Client: What surface does this minibinder cover on its target, a thioredoxin family protein from Brachyspira?

The target is: MITFKTIDDNEMKYIIENKEVSSNVKNVSENVLAVFTQDWCGDWRGLKRELNANEQNSDVDLTVFICIYNESDLYEEFMSFKEKEWKNDLIPYLRYYKNGNFIKDTNHLPFQRIMNVFQQ

The starting binder, 78 residues long, is: MSEEERERRKKEAYEKLDKIFDENGFPEEDRKLIYRRLVPGDPVEDLEFMVEKGKNPKLLKKMIKYMKRIVEKHKERQ

This is the structural model for those sequences.
């Protein structure tokens, strides 16, 4: 089962200040995917369609937090943080957490490849 | 929707995006890379969404900056 949640401006501020998502994100469930993207990104839109299609029948129970940062007044600051601190200037940017621990990051991957990360 | 209507809508969306690219100095070879990266498989809905977002001047500026970054990063990998 896949559950969708939103990263809001308060969490974005937290990330910029602390260089990591809060416990409310990474500890919400056993498997957490945090997605940082912009709404016009075709790779993200395609991934969202794949996530929706597998919402009820996913191989792992997963909470997906979605940050569409071009919708925020923090856009420029968050983009600068992502490029400088997380060293990532592509979208979508995916961060993987298991049992509250960061395990890896990637840019775009097909749905099954994302599931494989959590099934290690 | 019919396949004919889908192709017509794709054609119109591409024409509008190409005009944006003309106005912002993207040569044709760079556009092919951008389309492959940002709208893989060219879904008409995604092409039209980019057209609509490009109508916002502030967002368009950021989209153009990102597209130039895609091209720049590709050339670094060559």
């Amino acid at each position: 089962m896949i559950t969708f949640k939103t990263i809001d401006d308060n969490e974005m501020k937290y990330i910029i200040e602390n260089k990591e998502v809060s416990s409310n994100v990474k500890n919400v469930s056993e498997n957490v995917l945090a997605v940082f993207t912009q709404d016009w990104c075709g790779d993200w839109r395609g991934l969202k369609r794949e996530l929706n299609a597998n919402e009820q029948n996913s191989d792992v129970d997963l909470t997906v937090f979605i940050c569409i940062y071009n919708e925020s007044d923090l856009y420029e600051e968050f983009m600068s943080f992502k490029e400088k601190e997380w060293k990532n200037d592509l979208i979508p940017y995916l961060r993987y957490y298991k049992n509250g621990n960061f395990i890896k990051d990637t840019n775009h991957l097909p749905f099954q490849r994302i599931m494989n990360v959590f099934q290690q | 929707m019919s396949e004919e209507e889908r192709e017509r809508r794709k054609k119109e969306a591409y024409e509008k995006l190409d005009k944006i690219f003309d106005e912002n100095g993207f040569p044709e070879e760079d556009r092919k890379l951008i389309y492959r990266r940002l709208v893989p498989g060219d879904p008409v809905e995604d092409l039209e969404f980019m057209v609509e977002k490009g109508k916002n001047p502030k967002l368009l500026k950021k989209m153009i900056k990102y597209m130039k970054r895609i091209v720049e990063k590709h050339k670094e990998r060559q």

Consultant: It covers a patch of loops and helices around target W40, including basic R45 and R49 and acidic D39, E76 and D89. None of these binders has been made or assayed, so every structure and binding effect is a prediction. Each candidate is compared with the baseline, the best design so far.

Client: Would D46E/K53L bind better or worse than the starting design?

Consultant: Worse, by prediction. On the binder's third helix, D46 forms salt bridges with target R45 and R49, while K53 pairs with target D39 and lies against W40. The candidate has no reliable placement. Losing the lysine's charge may matter, but the longer acid at 46 could also contribute.

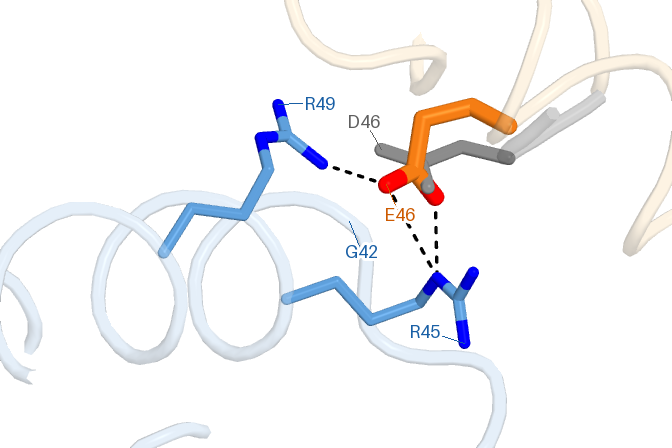
D46E beside target G42, R45 and R49, with the old side chain gray, the new one orange and target residues blue. The close-ups each come from a single predicted structure, whose polar contacts are dashed; the text goes by what most predictions agree on, which may be fewer bonds.

Client: Should I prioritize K73F?

Consultant: No, predicted binding falls. Binder K73, on the fourth helix, makes a salt bridge with target D89. With phenylalanine the binding arrangement is uncertain, perhaps because an oily ring is a poor neighbour for that acid.

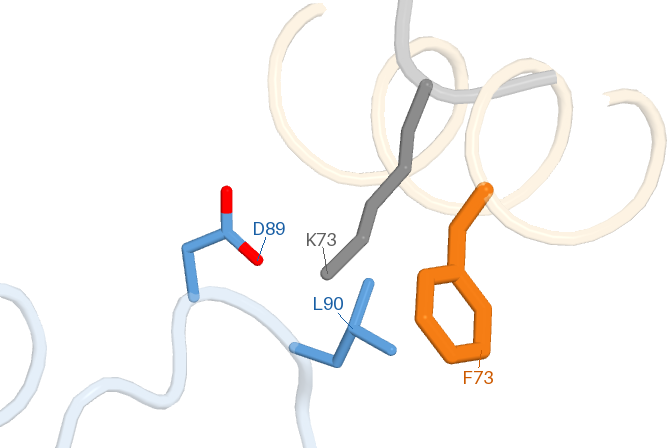
K73F beside target D89 and L90.

Client: We are deciding what to keep. Should M50H bind worse than the baseline?

Consultant: Yes, it is expected to. Binder M50, on the third helix, only grazes target W40, and histidine leaves no convincing complex. A more polar side chain may be unwelcome beside the tryptophan.

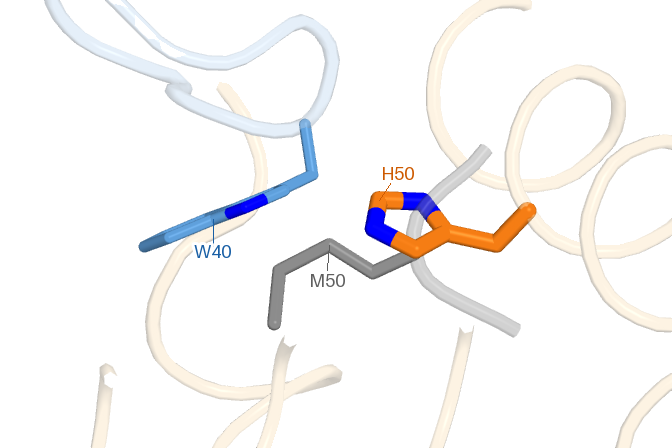
M50H next to target W40.

Client: Is D46Q/F49E likely to harm binding?

Consultant: Yes, it is predicted to be harmful. Binder D46 loses the charge that pairs with the target's arginines, and binder F49, which rests on target D39, W40 and R45, becomes an acid near D39. Either change could explain why no dependable pose emerges.

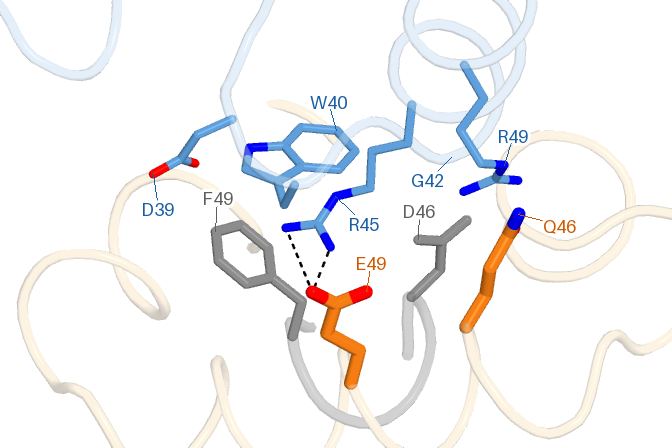
D46Q/F49E among target D39, W40, R45 and R49.

Client: Would L59S bind better or worse?

Consultant: Far better, according to the prediction, so it becomes the baseline. On the binder's fourth helix, L59 leans on target N70, whereas serine just brushes target W40. Binder Y66 trades target W40 for Q38, and binder K73 loses its salt bridge. A smaller side chain may let the helix settle more comfortably, though these contacts do not clearly explain so large a gain.

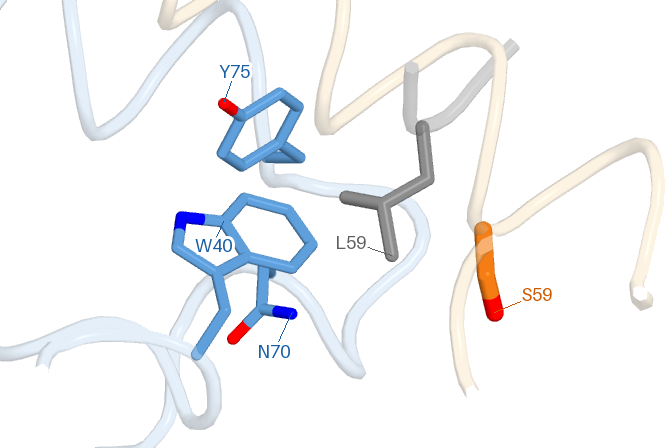
L59S with target W40, N70 and Y75.

Client: Does K65R/R69K deserve priority?

Consultant: No, computed binding falls sharply. In the new baseline, these fourth-helix residues both touch target M79, with K65 bridging to target E76 and R69 to target E83. The swap keeps both charges yet has no trustworthy placement, suggesting that reach and shape matter at one or both positions.

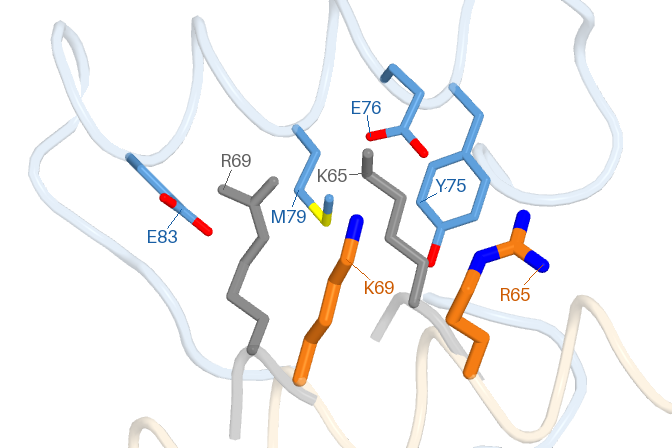
K65R/R69K facing target Y75, E76, M79 and E83.

Client: Should I expect R69V to bind worse than the baseline?

Consultant: Yes, far worse in the model. Valine still touches target M79 but cannot pair with E83. The binder shifts, and its L38 loses both packing against target W40 and a backbone hydrogen bond to target G42. The arginine's salt bridge probably helps hold the binder's orientation.

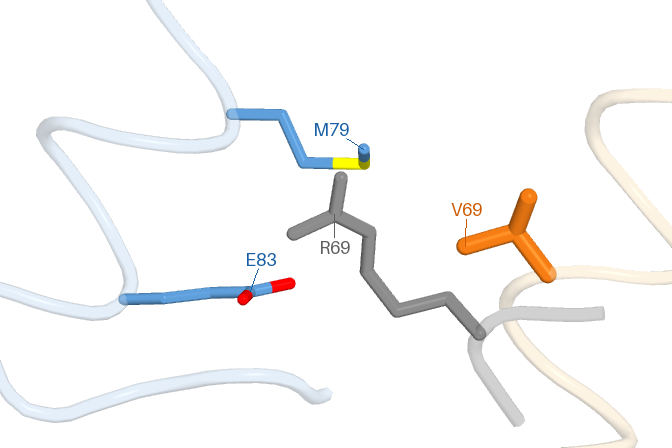
R69V beside target M79 and E83.

Client: Is M50L/K62R likely to be harmful?

Consultant: No, it is predicted to help, and both changes join L59S in the baseline. Binder L50 sits against target W40, which methionine hardly reaches. Binder R62 keeps the lysine's hydrogen bonds to the backbone of target N70 and S72 and its packing on Y75, and also reaches W40. Binder Y66 regains W40, and binder K73 regains its bridge to target D89. Fuller enclosure of the tryptophan is a plausible reason, but neither change can take the credit alone.

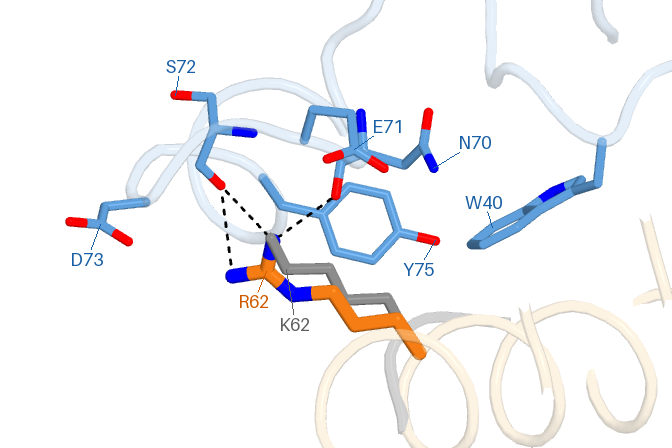
K62R among target W40, N70, S72 and Y75.

Client: Would Y66F bind better or worse than that?

Consultant: Far worse, the prediction says. Binder Y66, on the fourth helix, nestles against target W40 and I91. Phenylalanine lacks only the hydroxyl, yet no clear binding mode remains. That suggests a polar role for the hydroxyl, although the baseline's packing contacts do not reveal one.

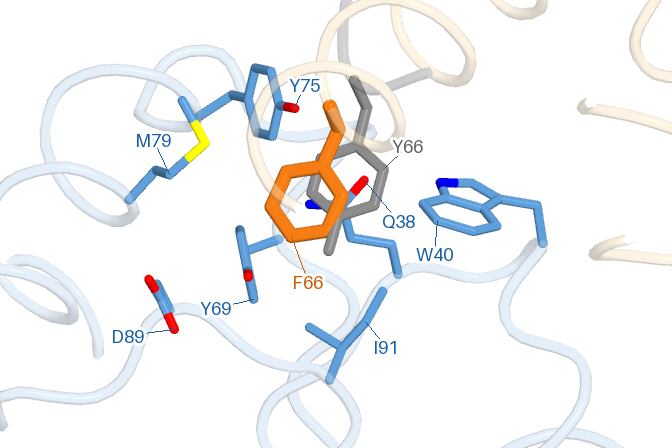
Y66F amid target Q38, W40, Y75, D89 and I91.

Client: Should Y66L be high on the list to make?

Consultant: No, modelled binding drops steeply. Leucine keeps contact with target W40 but loses I91, and binder L38 comes away from W40. The shorter, branched side chain seems unable to span the space that tyrosine fills.

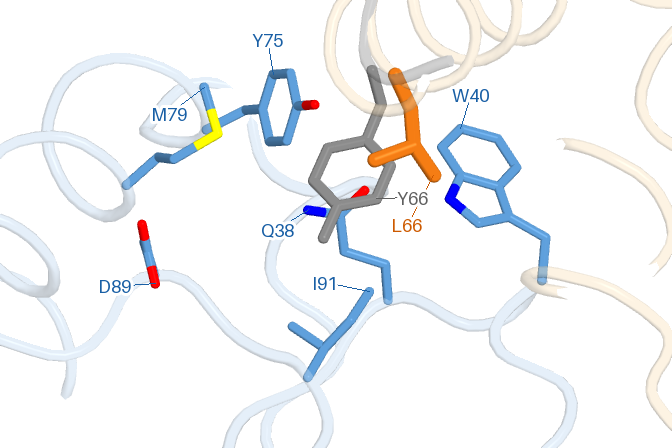
Y66L amid target Q38, W40, M79 and I91.

Client: For our shortlist, should F49V bind worse than the baseline?

Consultant: Yes, it is expected to be far worse. The ring of F49, on the binder's third helix, covers target D39, W40 and R45, while valine merely skims D39 and R45. Binder L50 also loses W40, and binder K53 loses a bridge to target E71. Although new contacts appear along the fourth helix, the broad ring apparently helps seat its neighbours.

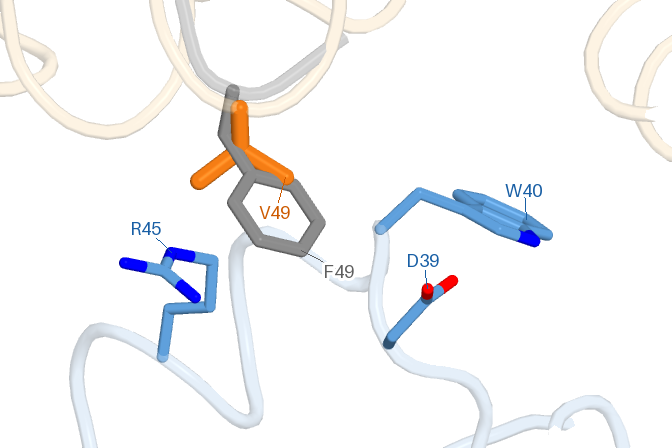
F49V against target D39, W40 and R45.

Client: Is P43I/D46A likely to hurt?

Consultant: Yes, the predicted harm is large, and the binder cannot be placed with confidence. Its loop residue P43 scarcely meets target R49, whereas D46 pairs with target R45 and R49. Removing the acid is the more obvious suspect, but replacing proline could also alter the loop.

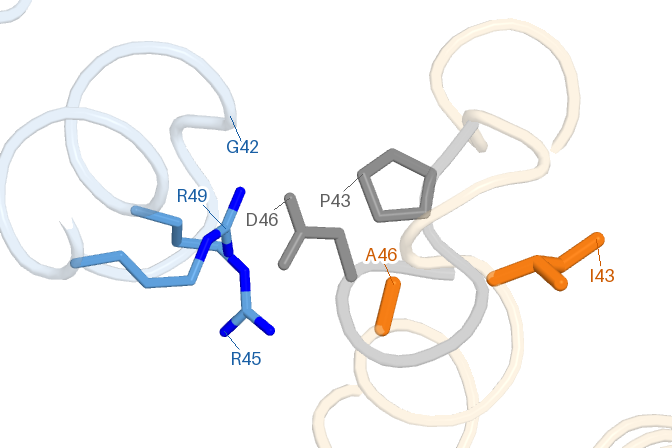
P43I/D46A near target G42, R45 and R49.

Client: Does R62M come out better or worse?

Consultant: Worse, as modelled. Methionine still lies against target Y75, but gives up W40 and the hydrogen bonds to the backbone of target N70 and S72. Binder L38 and P40 lose contacts too. The position appears to favor a hydrogen bond donor at the end of a long side chain, which both lysine and arginine supply.

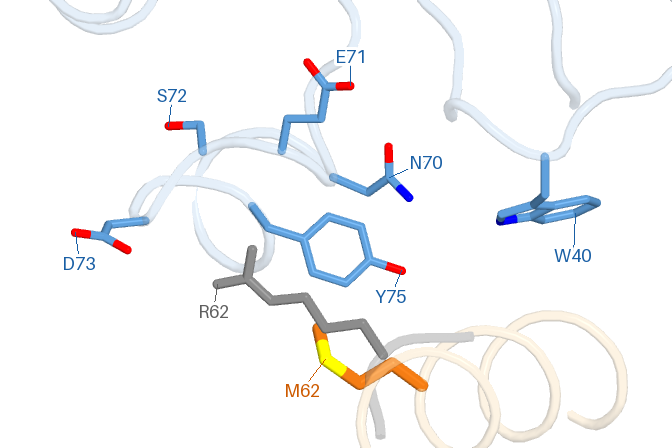
R62M among target W40, N70, S72 and Y75.

Client: Should I prioritize K53N?

Consultant: No, predicted binding is much weaker. Binder K53 bridges to target D39 and E71 while resting on W40, and asparagine leaves the complex poorly defined. Being short and neutral, it presumably cannot replace either the lysine's reach or its charge.

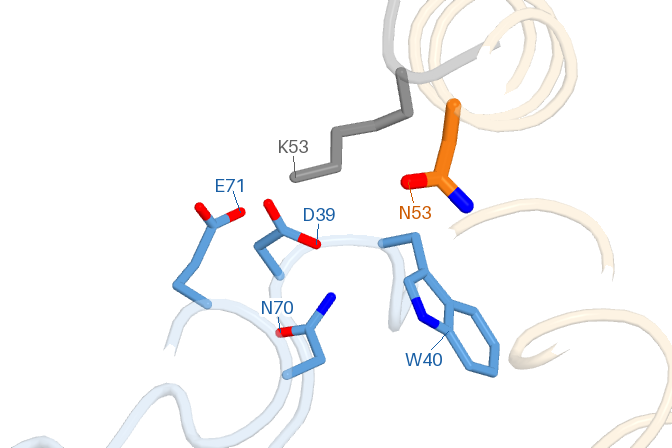
K53N facing target D39, W40, N70 and E71.

Client: In choosing what to keep, should I expect weaker binding from K65F/Y66F?

Consultant: Yes, much weaker by prediction. Binder K65 pairs with target E76 and binder Y66 contacts target W40 and I91, but the candidate has no credible pose. Y66F is very damaging alone, so this says little about K65F.

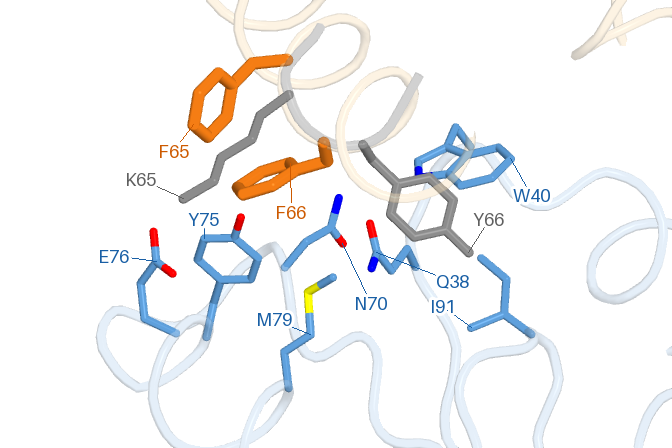
K65F/Y66F with target W40, Y75, E76, M79 and I91.

Client: Is K53Y likely to harm binding?

Consultant: Yes, severely, in the prediction. Tyrosine touches target D39 and W40 and hydrogen bonds to D39, but the salt bridges disappear. The binder moves, and its D46 no longer packs against target R45. Together with K53N, this suggests that positive charge matters here.

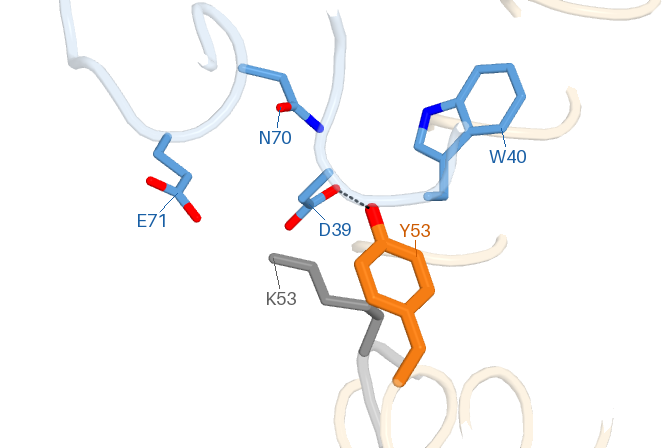
K53Y facing target D39, W40, N70 and E71.

Client: Would F49V/S59E bind better or worse?

Consultant: It is computed to be far worse. Binder V49 retains only target R45 among the ring's partners, and binder E59 makes no lasting contact where serine brushes target W40. F49V alone causes a large drop, so the glutamate's own effect is unclear.

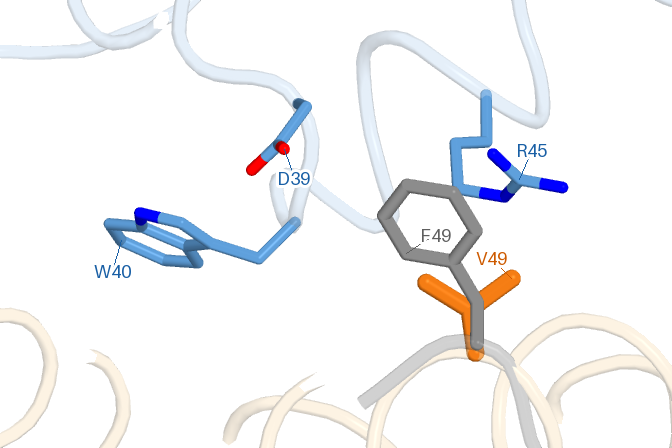
F49V beside target D39, W40 and R45.

Client: Is P43N one to prioritize?

Consultant: Yes, predicted binding rises, and it enters the baseline. Like proline, asparagine hardly touches target R49, so direct contact does not explain the gain. The backbone hydrogen bond with target G42 passes from binder L38 to R37, while binder K65 gains packing on target M79 and binder K73 on target L90. Freeing the loop from proline's constraint may let the helices settle differently.

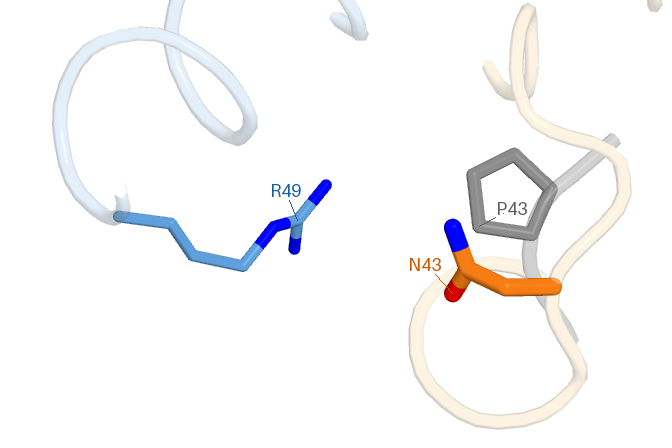
P43N near target R49.

Client: On this baseline, should Y66F bind worse?

Consultant: Yes, the prediction is again far worse. Binder Y66 still lies against target W40 and I91, and phenylalanine again gives no reliable placement. The apparent need for the hydroxyl survives the loop change.

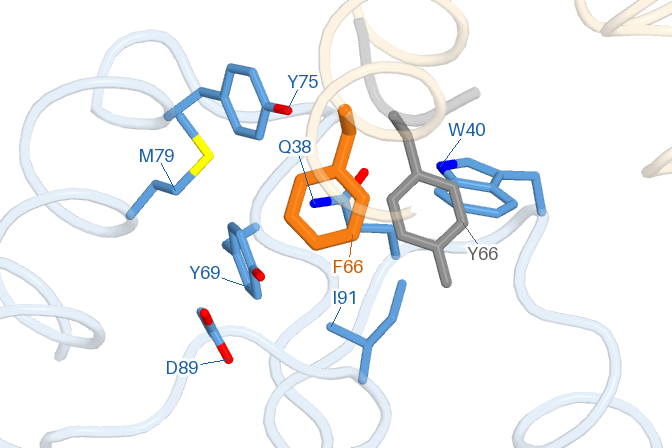
Y66F surrounded by target Q38, W40, Y75, D89 and I91.

Client: Which design is best overall?

Consultant: The one carrying P43N/M50L/L59S/K62R, which is predicted to bind far better than the start and has a confidently modelled interface.

Its sequence is: MSEEERERRKKEAYEKLDKIFDENGFPEEDRKLIYRRLVPGDNVEDLEFLVEKGKNPKSLKRMIKYMKRIVEKHKERQ

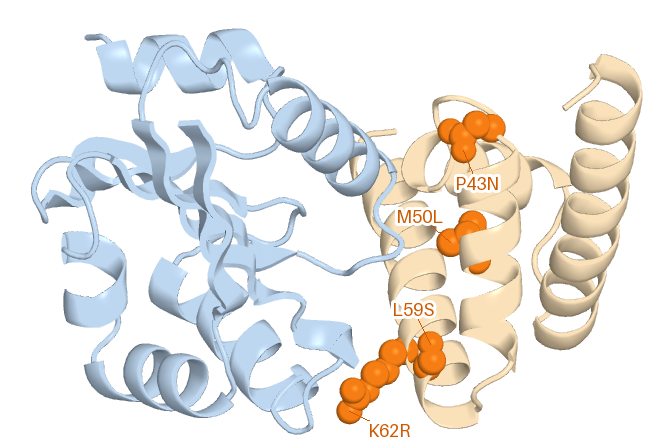
The whole final complex, with the target pale blue, the binder pale orange and side chains that differ from the start as orange spheres.

Client: What does this target want from a binder?

Consultant: The predictions favor enclosing target W40 with binder L38, L50, M63 and Y66 and the long side chains of K53 and R62. They favor tyrosine specifically at binder position 66, and a broad phenylalanine ring at 49 over target D39 and R45.

Around that core, they favor matched charges: binder D46 against target R45 and R49, binder K53 against target D39 and E71, and binder K65, R69 and K73 against target E76, E83 and D89 respectively. Binder position 62 suits a long hydrogen bond donor that reaches the target backbone. Lightly touching positions count too, with serine preferred to leucine at 59 and asparagine to proline at 43.

They argue against shrinking the binder's aromatic residues at 49 and 66, dropping the hydroxyl at 66, putting histidine at 50, or neutralizing 53, 62, 69 or 73. Even exchanging lysine and arginine between 65 and 69 is disfavored, so preserve the reach and shape of those side chains along with their charge.